Editing a nanobody against an excisionase family protein

The target is an excisionase family DNA binding domain protein from Rhodothermus marinus: MLKAEKEQRLDPLLLTPREVCALLRIGRTTLWELRRRGLLRAVYVGRSPRFRREDVEQLVERLAVKSPIE

The starting nanobody, numbered sequentially along its chain, is: EVQLVESGGGLVQTGDSLRLSCAASGSDFPFLYMAWFRQAPGKQRELVARVFLDSPNSYADFAKVRFTISRDTAKQTVYLQMSSLRPEDTAVYYCAVFEGLRFYWGQGTQVTVSS

Modelled complex:
Amino acid sequence: MLKAEKEQRLDPLLLTPREVCALLRIGRTTLWELRRRGLLRAVYVGRSPRFRREDVEQLVERLAVKSPIE
Amino acid sequence: EVQLVESGGGLVQTGDSLRLSCAASGSDFPFLYMAWFRQAPGKQRELVARVFLDSPNSYADFAKVRFTISRDTAKQTVYLQMSSLRPEDTAVYYCAVFEGLRFYWGQGTQVTVSS
Repeated sequence: MLKAEKEQRLDPLLLTPREVCALLRIGRTTLWELRRRGLLRAVYVGRSPRFRREDVEQLVERLAVKSPIE
Repeated sequence: EVQLVESGGGLVQTGDSLRLSCAASGSDFPFLYMAWFRQAPGKQRELVARVFLDSPNSYADFAKVRFTISRDTAKQTVYLQMSSLRPEDTAVYYCAVFEGLRFYWGQGTQVTVSS
């Protein structure tokens, strides 16, 4: 598991695990797999993981570049 | 079954404007990511512009001044307003949406810009 970035923001640019799951339409198990593989990194507010919106956006865009056109 | 219906492409002259539209359906929820990509003959597909959540829209460098992406969330429709078109903008333009860690693509609409 990669360590979370220490820079934190007090605005809507940080997402909870529930918000990430809702946005990507995935379950908690899939979110855990993304974290384990280093594809999405958490930052922490206390003991609570948060995800930078920028990092979620970059994950989505990386997937778009590698997706075949059908 | 996600479905994308693209329209608005065509043959135009250098300097003209075009507006592309893409209506997305087949999901019970609004798509969080909608985008336009393009692919010219012999080149790799490249992002043109995208809408993601309530974040500021993102544009490729070549599109920043001349193109504007917008979205009608109620209609699940994304638009690309292209202005000051140039022959190098000639490409097939693809609409894309993201759901469930997968991308879905339209069949593409041809934009051809003559000198």

All structures and effects described here come from computation, and none was measured in an experiment.

What does F52D/S55A do in CDR2, where F52 rests against the target's E57 and S55 hydrogen bonds to it? The pair is predicted to be damaging, so the starting design remains the incumbent, the best so far. No reliable binding pose emerges. An aspartate beside a glutamate may be repelled, and alanine has no hydroxyl to offer.

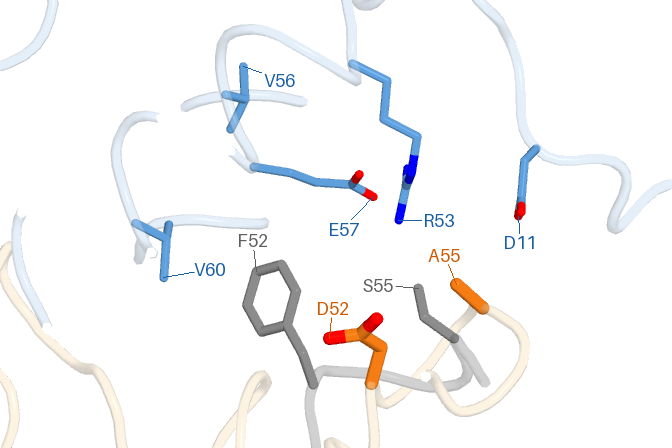
F52D/S55A near target R53, V56 and E57, with old side chains gray, new ones orange and target residues blue. In every panel, a dashed line is a polar contact in that particular model; a bond that most other predictions lack is treated as absent in the text.

How does D54G fare, given that this CDR2 aspartate forms a salt bridge with the target's R53? Predicted affinity is higher, and the variant becomes the incumbent. G54 only grazes the target, but the backbone of binder L53 now hydrogen bonds to target R53. Glycine's flexibility may let the loop settle differently.

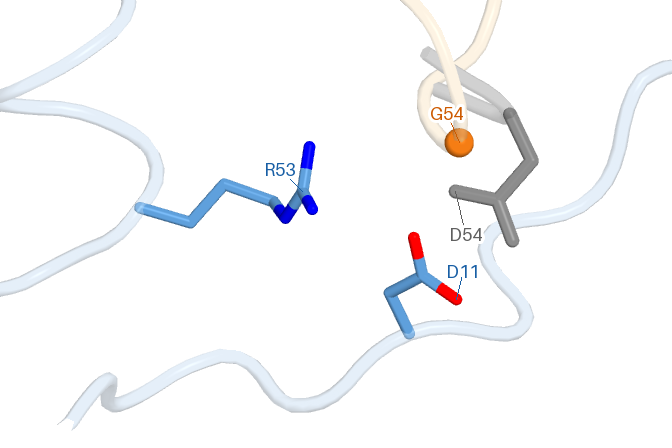
D54G with target D11 and R53, the old binder laid onto the new pose.

What happens with G100V, at a CDR3 glycine that just brushes the target's L24? The edit is predicted to be tolerated, without displacing the incumbent. Valine makes only glancing contact with target L24 and R25, so its extra bulk apparently finds little to hold.

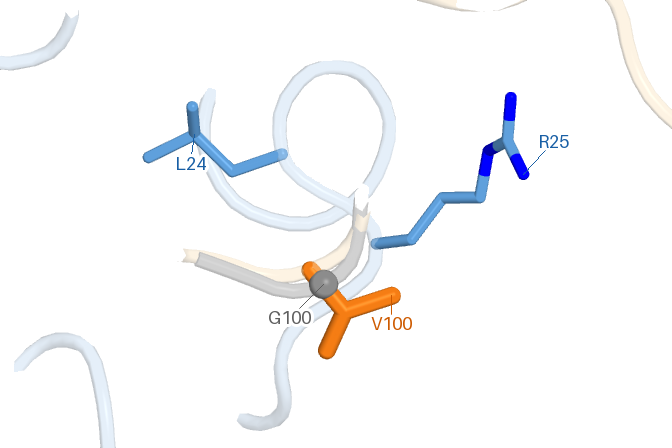
G100V beside target L24 and R25.

What comes of Y33S/P56G, when Y33 in CDR1 lies against the target's V60 and E61, and P56 in CDR2 has no lasting contact? The predicted effect is negative, and the pair is dropped. Serine scarcely reaches target V60, G56 stays clear, and binder R50 and S55 each lose a polar contact. Losing the ring's cover is a plausible cause, though a looser CDR2 could contribute.

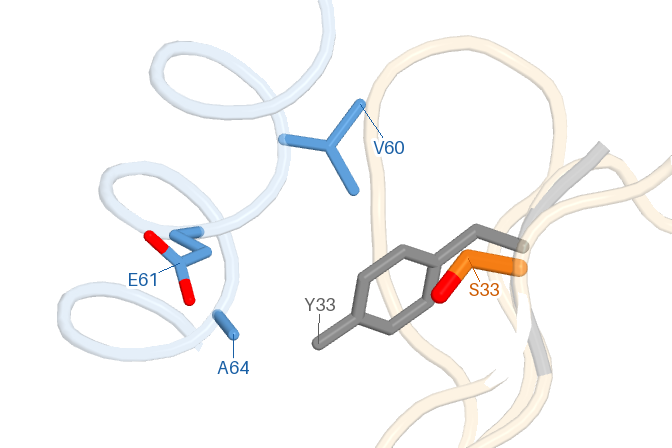
Y33S with target V60, E61 and A64.

How does CDR1 respond to F29E/L32F, where F29 leans on the target's R25 and L32 on its L23? This pair is predicted to be advantageous and enters the incumbent. E29 hydrogen bonds to target R25 through its backbone, while F32 spreads across target L23, L24, V56, E57 and V60. Binder G100 also regains a backbone hydrogen bond with target L24. The ring probably fills a largely hydrophobic patch, though this trial cannot divide the credit.

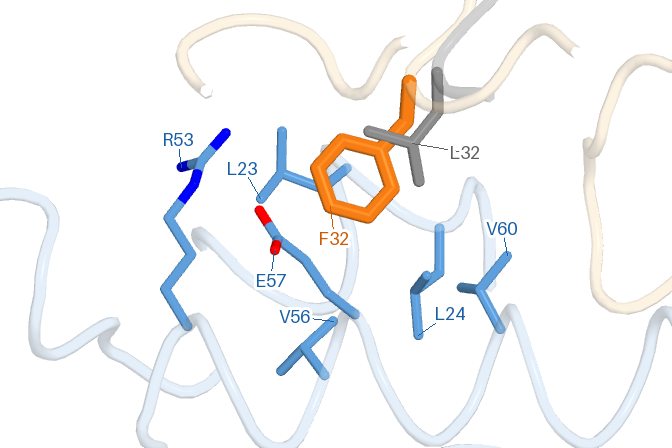
L32F among target L23, L24, R53, V56, E57 and V60.

What about F52L/F103L, with F52 now covering the target's E57, V60 and E61, and F103 in CDR3 covering its V60, L63, A64 and S67? Predicted affinity is lower, and both phenylalanines stay. L52 keeps only target E57, and L103 only target A64. The leucines seem to leave part of this helical surface uncovered.

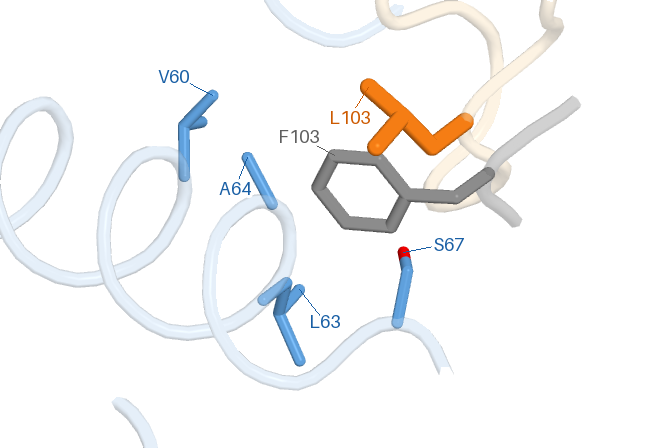
F103L with target V60, L63, A64 and S67.

What follows from F31Y/G100E, when F31 in CDR1 grazes the target's R25 and G100 bonds backbone to backbone with its L24? The edits are predicted to be damaging and are set aside. Y31 remains peripheral, while E100 keeps the backbone bond and lies against target R25 without forming a salt bridge. These contacts do not explain the decline.

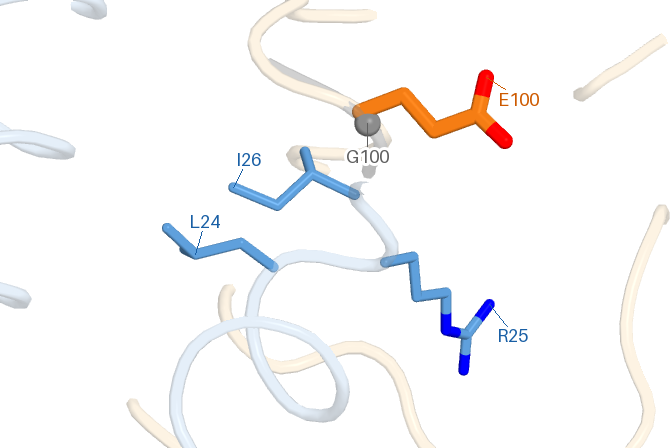
G100E beside target L24, R25 and I26.

How does S27R/F98W fare, where S27 in CDR1 hydrogen bonds to the target's R25 and F98 in CDR3 sits on its L24, V60 and L63? The predicted effect is negative, so the incumbent stands. W98 keeps those contacts and adds a hydrogen bond to the backbone of target L24. However, R27 brings a positive charge close to target R25, and binder E29 loses its bond there. Repulsion is a likely contributor.

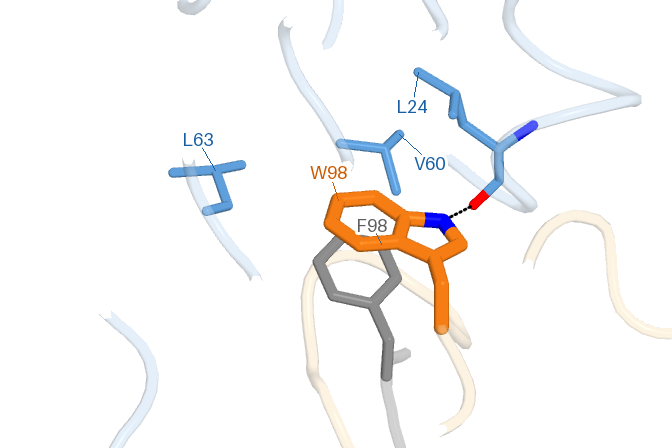
F98W with target L24, V60 and L63.

What does R50E/L53I do in CDR2, where R50 forms a salt bridge with the target's E61 and the L53 backbone bonds to its R53? Predicted affinity is much lower, and neither edit is kept. The variant has no dependable pose. Turning an attractive charge pair into neighbouring acids is the likeliest explanation, although the isoleucine could also strain the loop.

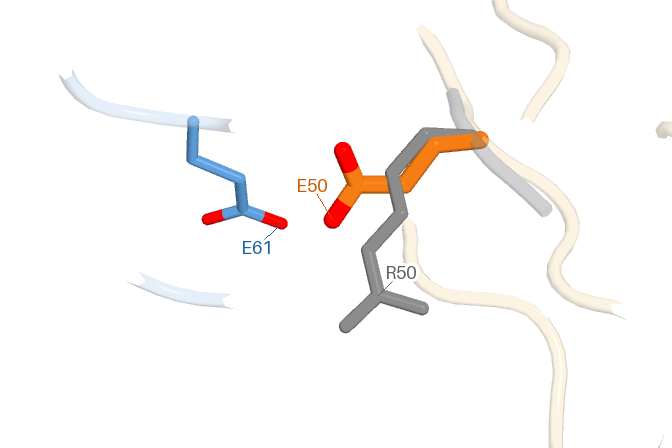
R50E with target E61, the variant laid onto the earlier design's pose.

What happens with E29Q/F52L, given that the E29 backbone bonds to the target's R25 and F52 spans its E57, V60 and E61? The combination is predicted to be damaging and is discarded. Q29 still hydrogen bonds to target R25, but L52 again touches only target E57. Both trials containing F52L decline, which suggests that the ring matters without isolating it.

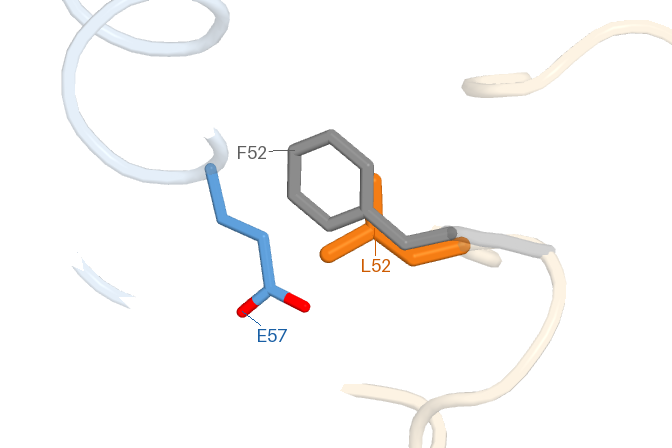
F52L with target E57, the old binder laid onto the new pose.

How does CDR3 take F98L/E99D, when F98 contacts the target's L24, V60 and L63, and E99 both rests on its R25 and forms a salt bridge with it? The predicted effect is positive, and both edits join the incumbent. L98 touches only target V60, D99 keeps the salt bridge, and binder L101 picks up target L24 while leaving T30. Smaller side chains may seat the loop better, but the contacts alone do not show why.

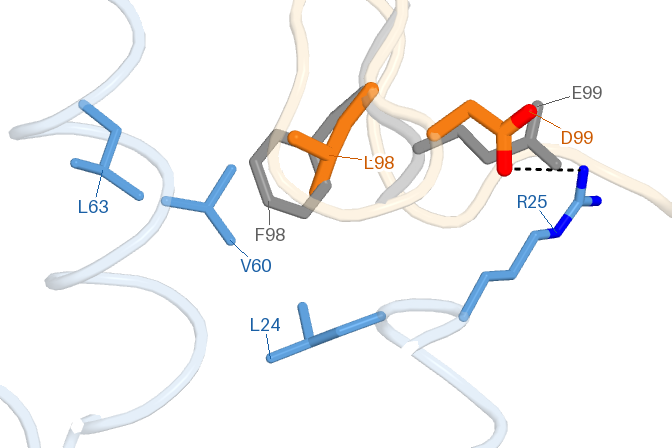
F98L/E99D with target L24, R25, V60 and L63.

What comes of F32L alone, at the CDR1 ring that lies across the target's L23, L24, V56 and V60? This reversal is predicted to be highly damaging, so F32 stays. Leucine retains target L23 and L24 but no longer reaches V56 or V60, and binder G100 loses its backbone bond. As a single edit, it points to the value of a side chain large enough to span the patch.

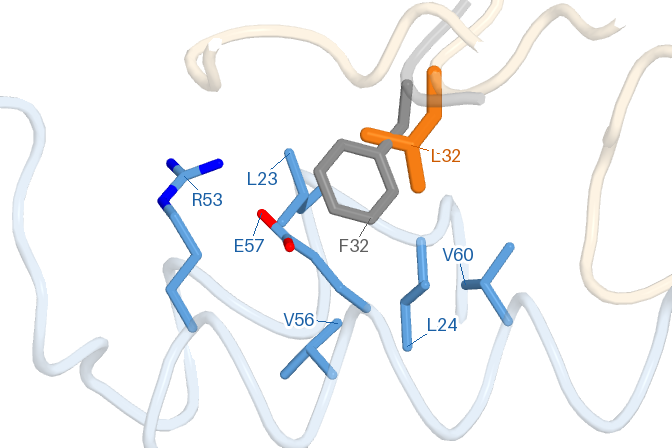
F32L among target L23, L24, R53, V56, E57 and V60.

What does F103I do, where the CDR3 phenylalanine touches the target's V60, L63, A64 and S67? Predicted affinity is higher, giving a new incumbent. Isoleucine gives up target V60 but holds the rest, and binder L101 gains target L63. Leucine, tried here in another background and alongside F52L, held only A64, so the position of the branch may matter more than size.

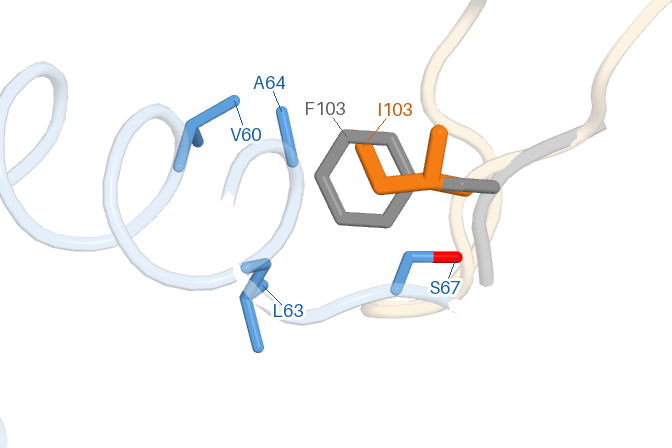
F103I with target V60, L63, A64 and S67.

How does P30S/L98K fare, when the P30 backbone in CDR1 bonds to the target's R25 and L98 rests on its V60? The predicted effect is strongly negative, and the incumbent is unchanged. No credible pose is found. Lysine would put a charge against a hydrophobic surface, and losing proline may relax CDR1; either could be responsible.

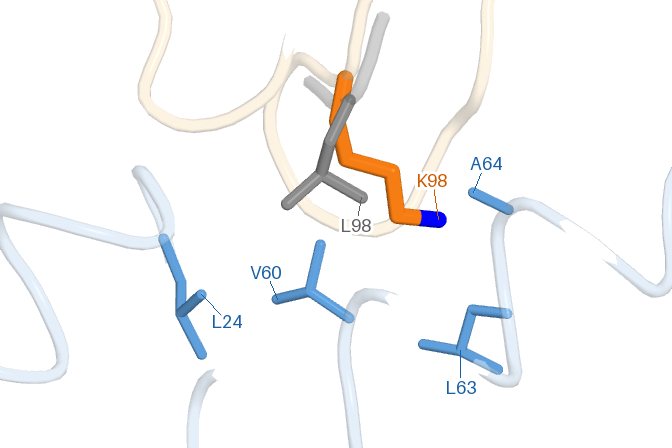
L98K with target L24, V60, L63 and A64.

What follows from D28T/E29F in CDR1, where D28 has no steady partner and the E29 backbone bonds to the target's R25? The pair is predicted to be tolerated but is not carried forward. F29 makes no lasting contact, and the T28 backbone takes over the bond to target R25. That handover may explain why so little changes.

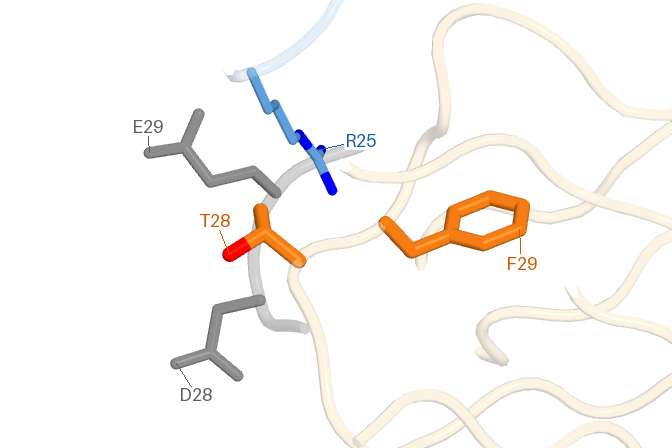
D28T/E29F near target R25, the old binder laid onto the new pose.

What about Y33T/R50K, with Y33 now on the target's V60 and A64, and R50 in a salt bridge with its E61? Predicted affinity is far lower, and the pair is rejected. K50 keeps the salt bridge and even adds contacts, but T33 loses target A64, and binder F32 slips off target L24 and V60. Preserving the charge is apparently not enough when the neighbouring hydrophobic packing weakens.

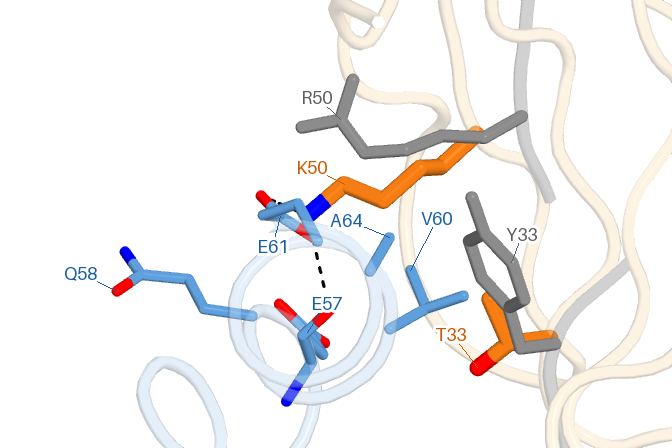
Y33T/R50K with target E57, Q58, V60, E61 and A64.

What happens with F31L/Y33A, where F31 skims the target's R25 and Y33 covers its V60 and A64? These edits are predicted to be severely damaging and go no further. L31 is as peripheral as before, whereas A33 hardly meets target V60, and binder F52 loses target E61. Removal of the tyrosine ring is the more likely cause.

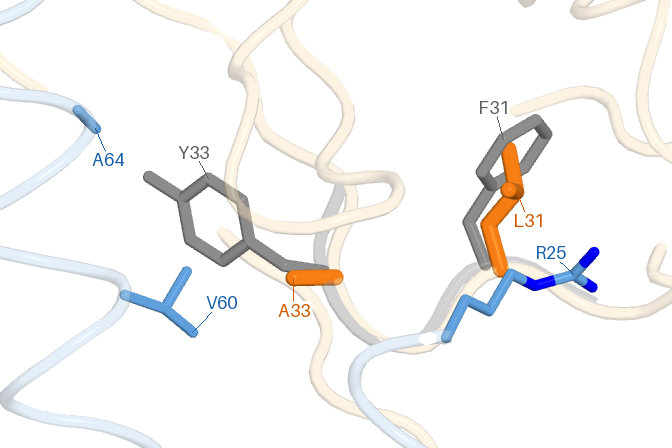
F31L/Y33A with target R25, V60 and A64.

What does Y33M do alone, at the same tyrosine over the target's V60 and A64? The predicted effect is negative, and Y33 stays. Methionine keeps target V60 but misses A64. Every replacement tried here has less reach across the helix, which suggests that a broad ring suits the site better than a small or flexible side chain.

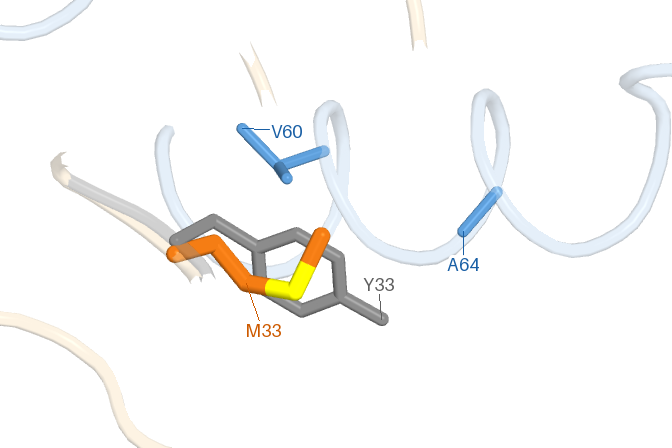
Y33M with target V60 and A64.

The best design overall carries F29E/L32F/D54G/F98L/E99D/F103I, with a confidently modelled interface and much higher predicted affinity than the start. Its sequence is: EVQLVESGGGLVQTGDSLRLSCAASGSDEPFFYMAWFRQAPGKQRELVARVFLGSPNSYADFAKVRFTISRDTAKQTVYLQMSSLRPEDTAVYYCAVLDGLRIYWGQGTQVTVSS

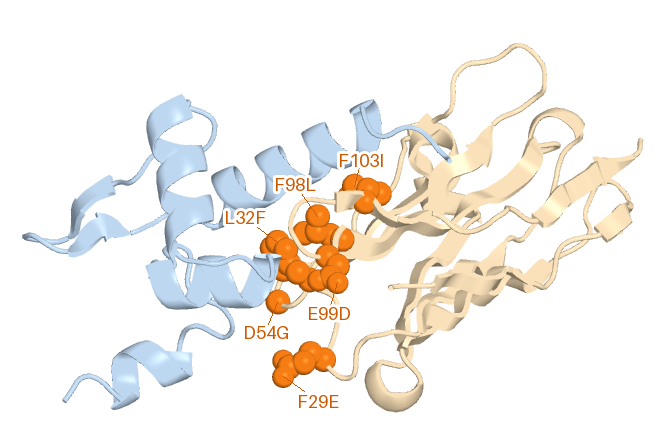
The final complex, with the target pale blue, the binder pale orange and side chains that differ from the start as orange spheres.

The predictions favor a binder that covers the target's hydrophobic surface around L23, L24, V56, V60, L63 and A64. Aromatic rings at binder positions 32 and 33 have the clearest support, with F52 probably helping. In CDR3, they favor well-fitted aliphatic side chains: isoleucine at 103, and leucine at 98 as tested with D99. Binder L101 and the framework's F37, R45, Y94 and W105 also make contact, but were never varied.

Around that core, the favored design pairs binder R50 with target E61 and binder D99 with target R25, which also bonds to S27 and the CDR1 backbone. Glycine is preferred to aspartate at binder position 54, even at the cost of a salt bridge. The predictions argue against shrinking binder residues 32 or 33. More tentatively, since these edits came in pairs, they argue against acids facing target E57 and E61, a positive charge beside target R25, and a charge at binder position 98.